The target was a helix-hairpin-helix domain-containing protein from Thermodesulfobacteriota, possibly a single domain of it: MPAAWAAQEAGTQQAATERLNLNTATVEQLMTLKGIGEVTARAIVDYREQNGPFRAVDDLLQVRGIGEKKLEALRPFVTVE

The starting binder was an antibody Fv, with its heavy (H:) and light (L:) chains each numbered sequentially: VH: DVQLVESGGGLVQPGGSRKLSCSASGFISLFSILHWVRQAPEKGLEWVAYIRKLSGNTYYADTVKGRFTISRDDPKNTLFLQMTSLRSEDTAMYYCVRSDLLNVNDLRYFWGQGTTLTVSS VL: DIVMTQATSSVPVTPGESVSISCRSSKSLLGSDGNNLLYWFLQRPGQSPQLLIYRASNRASGVPDRFSGSGSGTAFTLTISRLEAEDVGVYYCMQSFGSPRTFGAGTKLELK

Here is the predicted structure of the unmutated complex.
Amino acid sequence: MPAAWAAQEAGTQQAATERLNLNTATVEQLMTLKGIGEVTARAIVDYREQNGPFRAVDDLLQVRGIGEKKLEALRPFVTVE
Amino acid sequence: DVQLVESGGGLVQPGGSRKLSCSASGFISLFSILHWVRQAPEKGLEWVAYIRKLSGNTYYADTVKGRFTISRDDPKNTLFLQMTSLRSEDTAMYYCVRSDLLNVNDLRYFWGQGTTLTVSS
Amino acid sequence: DIVMTQATSSVPVTPGESVSISCRSSKSLLGSDGNNLLYWFLQRPGQSPQLLIYRASNRASGVPDRFSGSGSGTAFTLTISRLEAEDVGVYYCMQSFGSPRTFGAGTKLELK
Repeated sequence: MPAAWAAQEAGTQQAATERLNLNTATVEQLMTLKGIGEVTARAIVDYREQNGPFRAVDDLLQVRGIGEKKLEALRPFVTVE
Repeated sequence: DVQLVESGGGLVQPGGSRKLSCSASGFISLFSILHWVRQAPEKGLEWVAYIRKLSGNTYYADTVKGRFTISRDDPKNTLFLQMTSLRSEDTAMYYCVRSDLLNVNDLRYFWGQGTTLTVSS
Repeated sequence: DIVMTQATSSVPVTPGESVSISCRSSKSLLGSDGNNLLYWFLQRPGQSPQLLIYRASNRASGVPDRFSGSGSGTAFTLTISRLEAEDVGVYYCMQSFGSPRTFGAGTKLELK
């Protein structure tokens, strides 16, 4: 039991750890995300420069070009920490 | 460590077709870009095409648009370049390249050893 | 397409000297995030290229500190202080600001 349980948790943990930090990511990094082109990546950077760091992933809704559907698609791949 | 191995080159007649493959070993981050870069004999480097791993978006140099298609098989960690309507100026060493953009302070580029395509009658 | 120009195609060098290689772009490579999307690669004889410098001035992992990059906008320089014989090869600049990505024609360093 412990060995099989540990293997499952390791796989799950690995999948959950690949995230871009919204507060440090470059335009080039942001453009690797689904649905994020140059214009939207620039808008993310502009937002944090103008309004200070993102405090939560949900703050992405304040960025031009990011609605609820796009936010939910991005949520697994981004972080504010 | 990531290893990239290209295959599928060789001699092809003008107007012909060829599919290049690149097998990757090791972990490939979701925030990677997979590229084909070529180098004609005694010439410089030319970016041919790339595909973003997470989004699947593709991009092509103007010199190959409409003739070349980049694709991948993610379960097999394999990148492809399907080439059609080949011309003598497509003769080159073709490199498979992976850029890893996960860590902003440790950007990495991995290059394979290349496979040679010769387009000659 | 963004044109990358390396005006000097070949530079004969002697170990121990300091060498600078120039690269200019037809368009500013300075992104809205303050990063210059300019990269330097070295291709040693008979080898695949390897990354030296990313975002104009950051050394890639394992690259000796005698390599440094500078510049911004449309003009960039790679400097090798105290050149070693193993530093010979062809140096390429590349931009990732626009699509497609483009390389300069290369600057070859070769021993005198």

All structures and all effects on binding described here were predicted by a computational model, and none was measured.

The first round combined H:F31P with H:L54F, and the variant was predicted to bind far worse than the starting design, which served as the first reference. H:F31 had lain against target residues E18, R19, L20, T32, L33 and F77, and H:L54 against L33, K34 and F77. The model could not place the variant reliably, so its contacts were unknown. Proline may have stripped away a broad aromatic surface, or phenylalanine may have crowded the site.

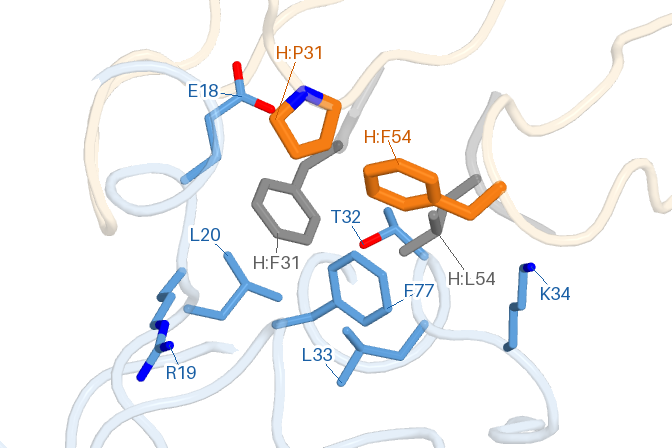
H:F31P and H:L54F, laid onto the earlier pose near target L20, L33 and F77, with old side chains gray, new ones orange and target residues blue. Only one of the repeated predictions is pictured each time, with dashes for its possible hydrogen bonds; the text follows the consensus of the predictions, so the two can differ.

In the second round, H:V104S and L:S96Y together were expected to hurt. H:V104 had rested on target Q29, which the smaller serine only grazed. The tyrosine at L:96 lay against target E28 without the hydrogen bond that serine had made, and L:L37 lost contact with that glutamate. A new hydrogen bond from H:S29 to target E18 apparently did not compensate.

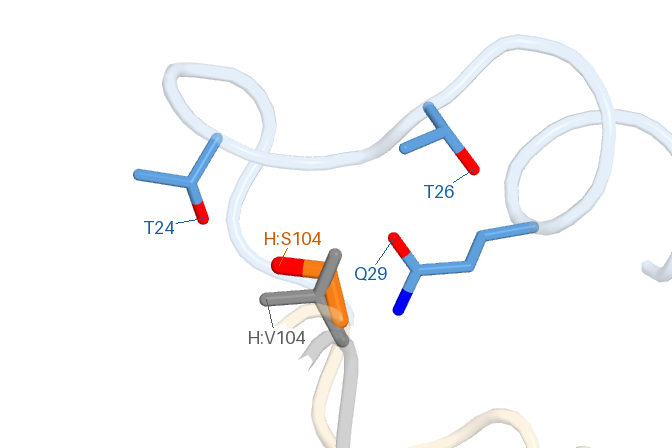
H:V104S beside target T24, T26 and Q29.

Pairing H:F31S with H:L101Q in the third round was predicted to weaken binding greatly. Polar side chains replaced both the broadly engaged phenylalanine and a CDR-H3 leucine that had covered target E28 and Q29. Again no trustworthy pose emerged. Both such variants lacked H:F31, which suggested that the ring mattered, although neither replacement of it was tested alone.

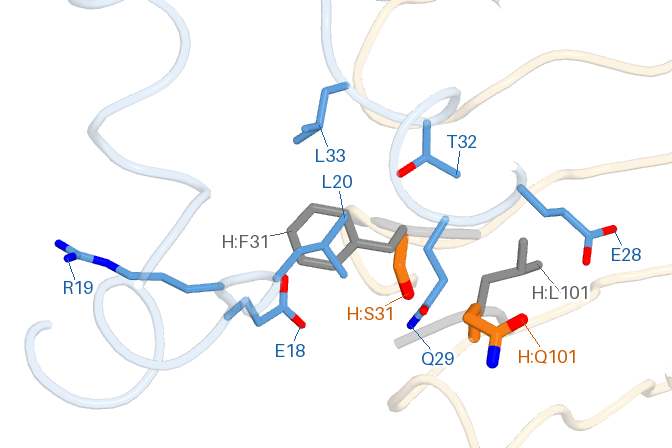
H:F31S and H:L101Q, laid onto the earlier pose near target E18, L20, E28 and Q29.

The fourth round introduced L:G31E, which was expected to help and became the reference. The CDR-L1 glycine had made no lasting contact, whereas glutamate reached target V27 and R42 and formed a salt bridge with the arginine. The pose shifted, with L:D33 leaving target V27 to pair with R48 and touch E49, and L:S32 hydrogen-bonding to D46. The benefit probably came from this whole polar network along the target helix.

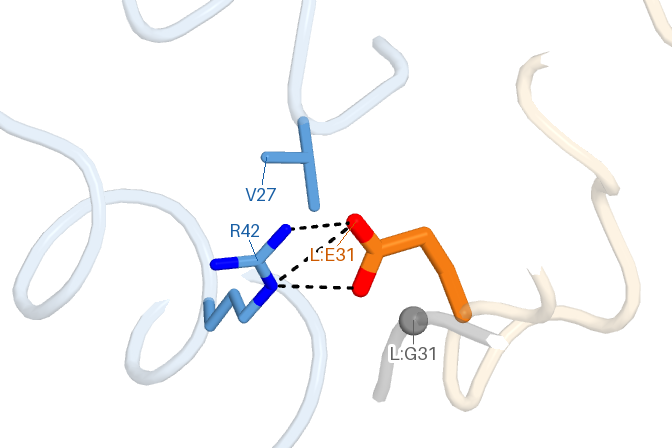
L:G31E with target V27 and R42.

With H:R52N, in the fifth round, the binder was more likely to bind, by the model, and this replacement was also kept. The CDR-H2 arginine had leaned on target M31 and hydrogen-bonded to its backbone. Asparagine retained only the bond, while H:I33 gained contact with target T32 and H:L30 lost some with E18. A compact, neutral side chain may have let the neighbouring surfaces fit more closely.

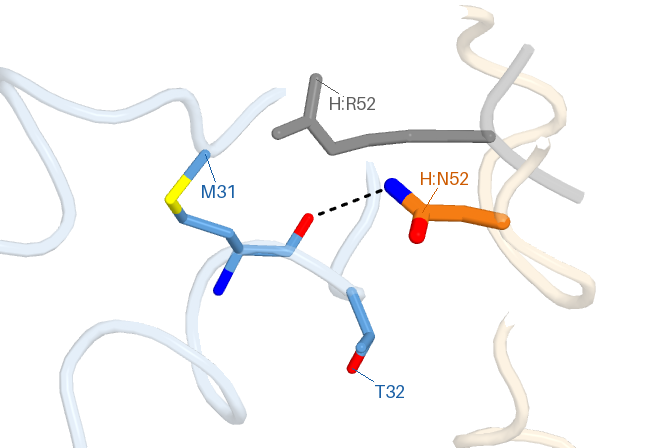
H:R52N with target M31 and T32.

L:E31N, tried in the sixth round, was predicted to be very harmful. The shorter, uncharged asparagine still touched target V27 but no longer engaged R42. Two further salt bridges disappeared, from L:D33 to target R48 and from L:R101 to target E28. The glutamate therefore seemed to support charge pairs beyond its own.

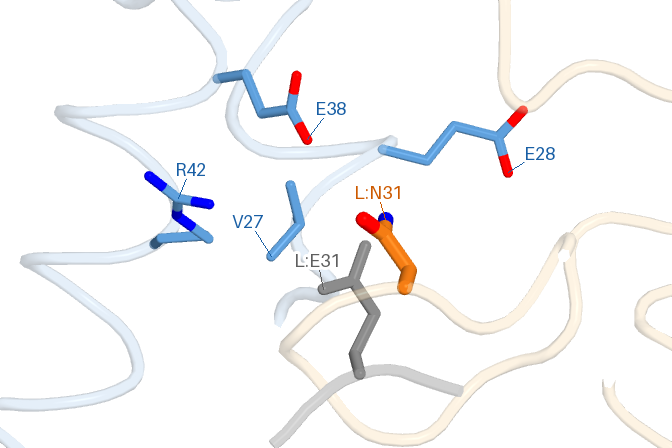
L:E31N among target V27, E28, E38 and R42.

The seventh round made the single replacement H:L101S, and the variant was predicted to bind much worse. Serine kept the backbone hydrogen bond to target Q29 and added another bond to it, but gave up the leucine's contact with E28. The pose moved, separating H:V104 from target Q29 and H:F31 from L33. An extra hydrogen bond was evidently a poor substitute for nonpolar bulk here.

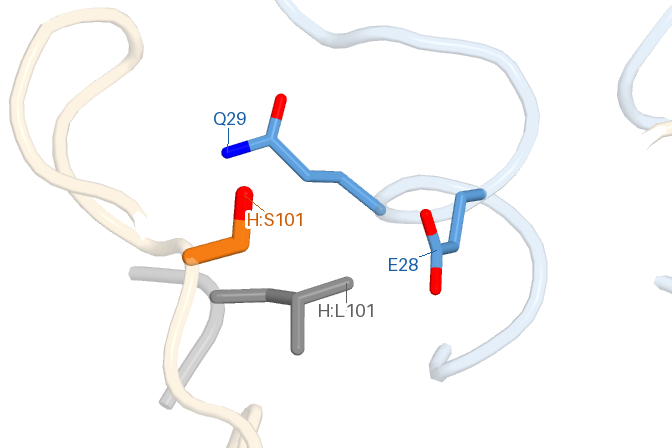
H:L101S with target E28 and Q29.

In the eighth round, H:S99Q and L:P100T were jointly predicted to strengthen binding, and both entered the reference. Neither original residue had touched the target consistently. The longer glutamine reached target E28 and added a hydrogen bond to it, while the threonine stayed out of contact and L:F97 lost a backbone bond to target R42. The new bond was the more obvious explanation, but an effect of removing proline from CDR-L3 could not be excluded.

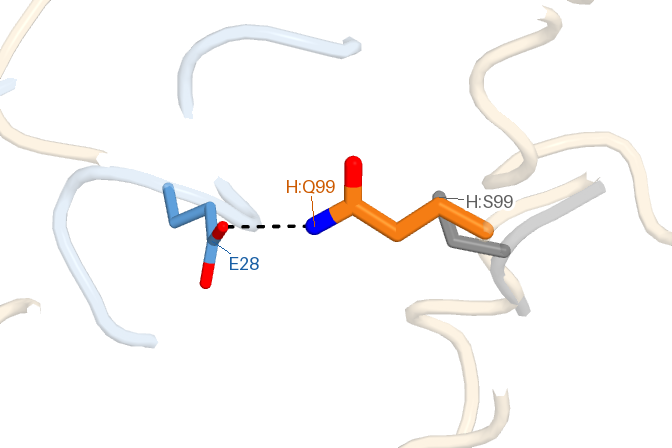
H:S99Q with target E28.

The ninth round's pair, H:N52V and H:L54V, was expected to hurt. Valine at H:52 touched target T32, but its side chain could not maintain the hydrogen bond to the M31 backbone. At H:54, the shorter valine contacted target T32 and F77 and let go of L33 and K34. H:F31 also parted from L33, so poorer coverage of this hydrophobic patch may have outweighed the backbone bonds gained elsewhere.

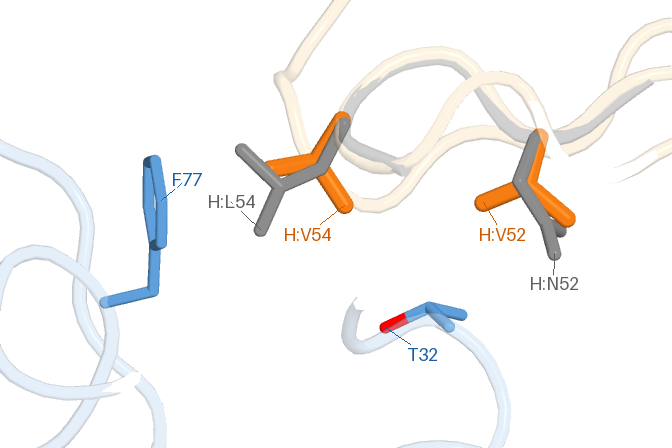
H:N52V and H:L54V near target T32 and F77, with the old binder laid onto the new pose.

H:S29Y left the binder less likely to bind, by the model, in the tenth round. The serine's hydrogen bond to target E18 gave way to simple contact from the tyrosine. H:F27 lost its hold on target E18, H:F31 on L33 and H:L54 on K34, suggesting that the large ring unsettled its neighbours.

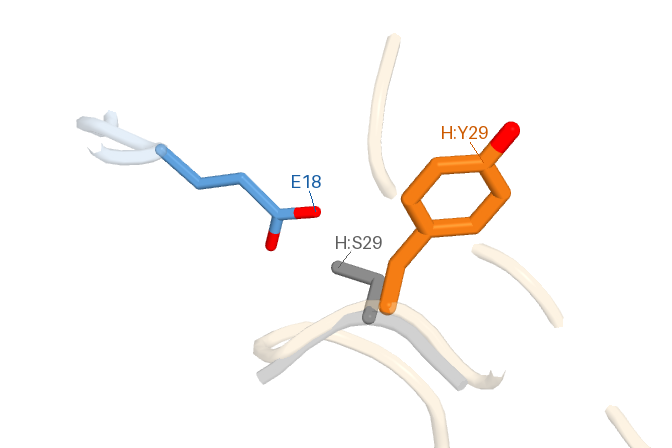
H:S29Y with target E18.

In the eleventh round, L:F97Y was predicted to be harmless but no improvement, and was not adopted. Either ring lay against target R42, as aromatic side chains often do with arginine, and the added hydroxyl found no partner on the target.

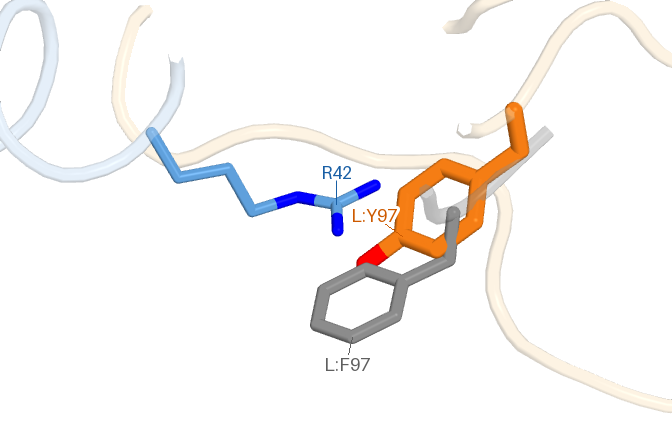
L:F97Y with target R42.

The twelfth round coupled H:N52Q with L:E31D, a combination predicted to weaken binding. Glutamine preserved the bond to the target M31 backbone, and aspartate preserved the salt bridge to R42, though it no longer lay along that arginine. L:S32 lost its bond to target D46, and H:L101 its packing against Q29. Side-chain length thus appeared to matter at one or both positions, even with the chemistry conserved.

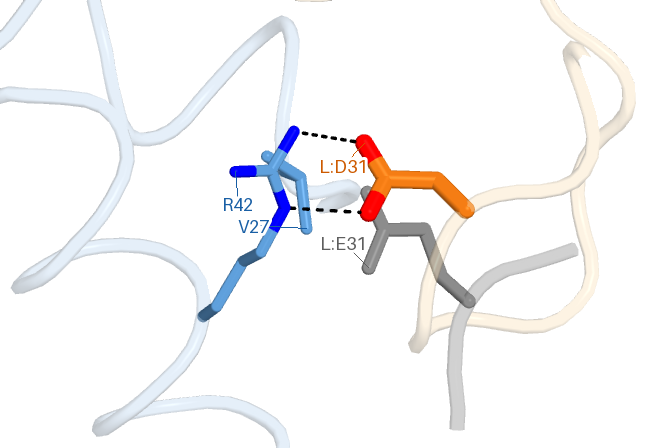
L:E31D with target V27 and R42.

H:I33N and L:E31Q, combined in the thirteenth round, were predicted to be harmful. The asparagine scarcely reached target T32, where isoleucine had rested, and H:N52 lost its bond to the M31 backbone. Glutamine kept the contacts with target V27 and R42 but exchanged the salt bridge for a hydrogen bond to E38. This was consistent with a preference for negative charge at L:31, although the heavy-chain replacement may have contributed.

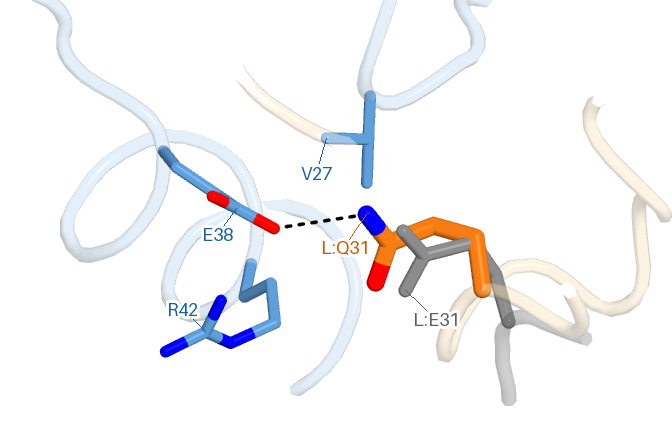
L:E31Q with target V27, E38 and R42, with the old binder laid onto the new pose.

The fourteenth round tested L:N35L, which left predicted binding about the same and was not retained. Leucine settled against target T26, which asparagine had only brushed, while H:F31 lost contact with L33. The added nonpolar contact brought no net advantage.

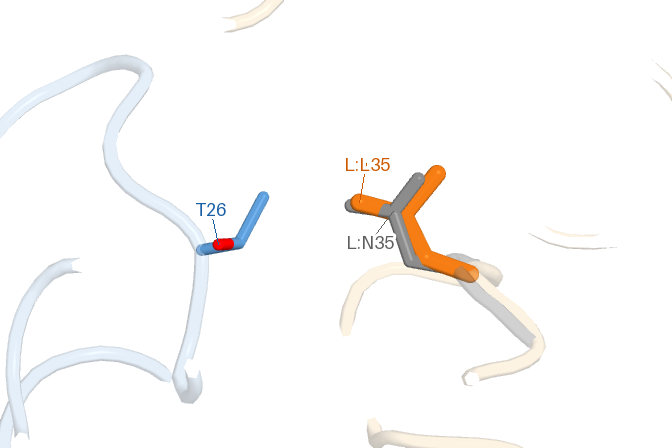
L:N35L with target T26.

For H:L30F, in the fifteenth round, the model again expected little difference, and the reference stood. Phenylalanine kept the contacts with target E18 and F77 but not A15. The hydrogen bond to E18 also survived, probably because it came from the binder's backbone and could tolerate either hydrophobic side chain.

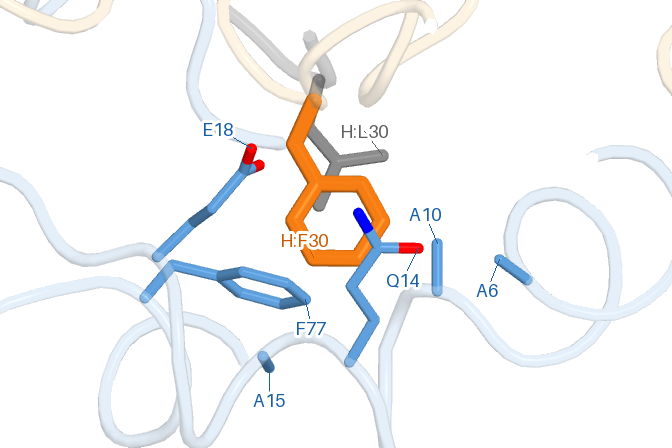
H:L30F with target Q14, A15, E18 and F77.

The sixteenth round brought together H:L101R and H:L102G, and the variant was predicted to bind worse. Arginine touched target L20 and Q29 but lost the contact with E28 and the backbone bond to Q29. Glycine removed the faint contacts of H:L102, and H:V104 came away from target Q29. The new charge formed no salt bridge, and the glycine may have loosened CDR-H3.

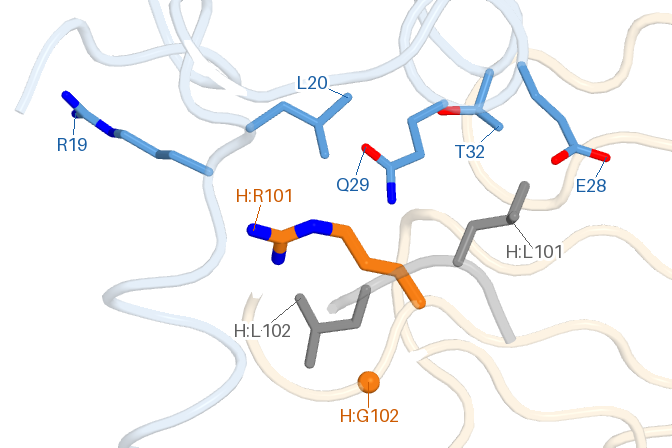
H:L101R and H:L102G near target R19, L20, E28, Q29 and T32.

H:N103Q, in the seventeenth round, was predicted to be neutral and was not carried forward. Both amides only skimmed target Q29, so the extra methylene had little to act on.

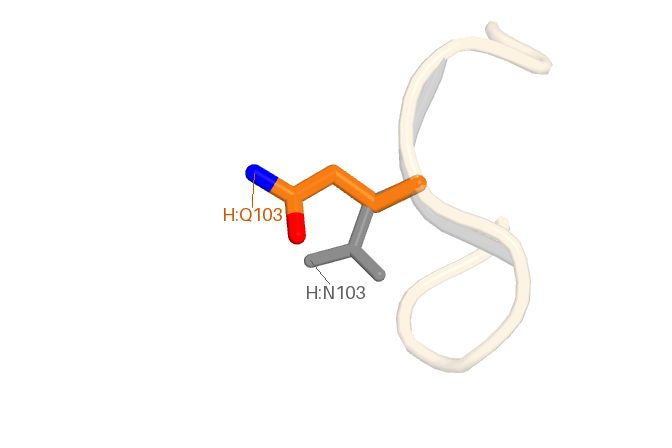
H:N103Q, with the old binder laid onto the new pose and no target residue close enough to be drawn.

In the eighteenth round, H:N52I with L:D33G was expected neither to help nor to hurt, leaving the reference in place. Isoleucine traded the bond to the target M31 backbone for contact with T32. Glycine gave up the salt bridge to R48 and hardly reached V45 or E49, and L:E31 lost its pairing with R42. H:F31 and H:L101 gained contact with target T32, which may have offset these losses, but the contacts did not fully explain the result.

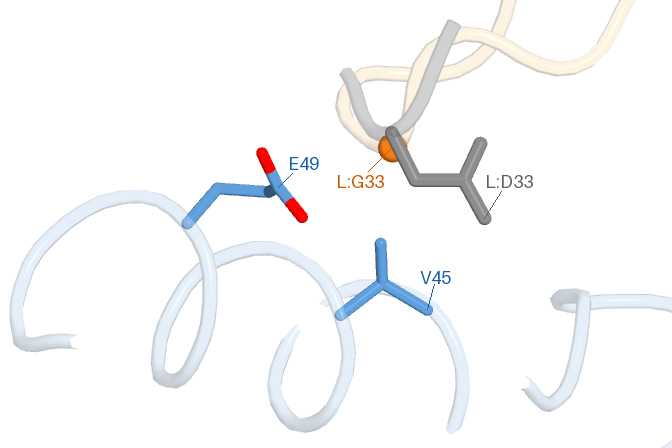
L:D33G near target V45 and E49, with the old binder laid onto the new pose.

The best design overall was the reference established in the eighth round, carrying H:R52N, H:S99Q, L:G31E and L:P100T. It had a confidently modelled interface and was predicted to bind far better than the starting design.

Its sequence was: VH: DVQLVESGGGLVQPGGSRKLSCSASGFISLFSILHWVRQAPEKGLEWVAYINKLSGNTYYADTVKGRFTISRDDPKNTLFLQMTSLRSEDTAMYYCVRQDLLNVNDLRYFWGQGTTLTVSS VL: DIVMTQATSSVPVTPGESVSISCRSSKSLLESDGNNLLYWFLQRPGQSPQLLIYRASNRASGVPDRFSGSGSGTAFTLTISRLEAEDVGVYYCMQSFGSTRTFGAGTKLELK

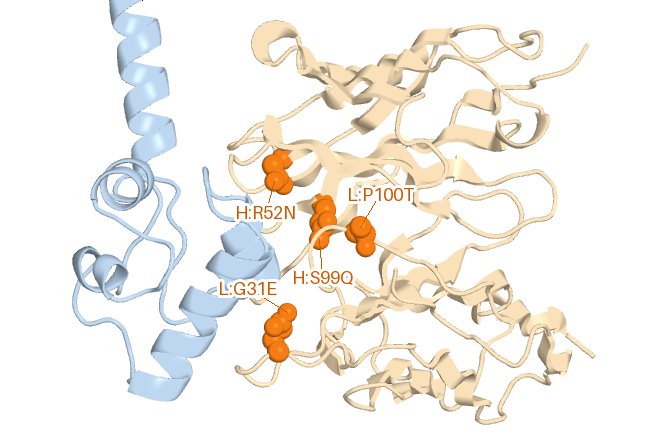
The final complex, with the target pale blue, the binder pale orange and the side chains that differ from the start shown as orange spheres.

Taken together, the predictions favored hydrophobic cover of the target patch around L20, L33 and F77, supplied by phenylalanine at H:31, leucine at H:54 and either of the two at H:30. Beside this patch, they preferred a small hydrogen-bonding serine at H:29 for target E18, and asparagine over arginine at H:52 for the M31 backbone. Target E28 and Q29 were best served by leucine at H:101, with polar partners for E28 at H:99, L:39, L:96 and L:101. Facing target R42, the predictions favored the charge and reach of glutamate at L:31 and accepted either phenylalanine or tyrosine at L:97. L:S32 and L:D33 extended this network to target D46 and R48, although one variant lost both CDR-L1 salt bridges without a predicted cost.

The clearest replacements to avoid, by the model, were serine at H:101, asparagine at L:31 and tyrosine at H:29, each unfavorable on its own. Losing the ring at H:31, shortening H:L54 or enlarging L:S96 also looked risky, though only on the evidence of paired replacements. The replacements tried at the lightly engaged positions H:103 and L:35 offered no predicted gain.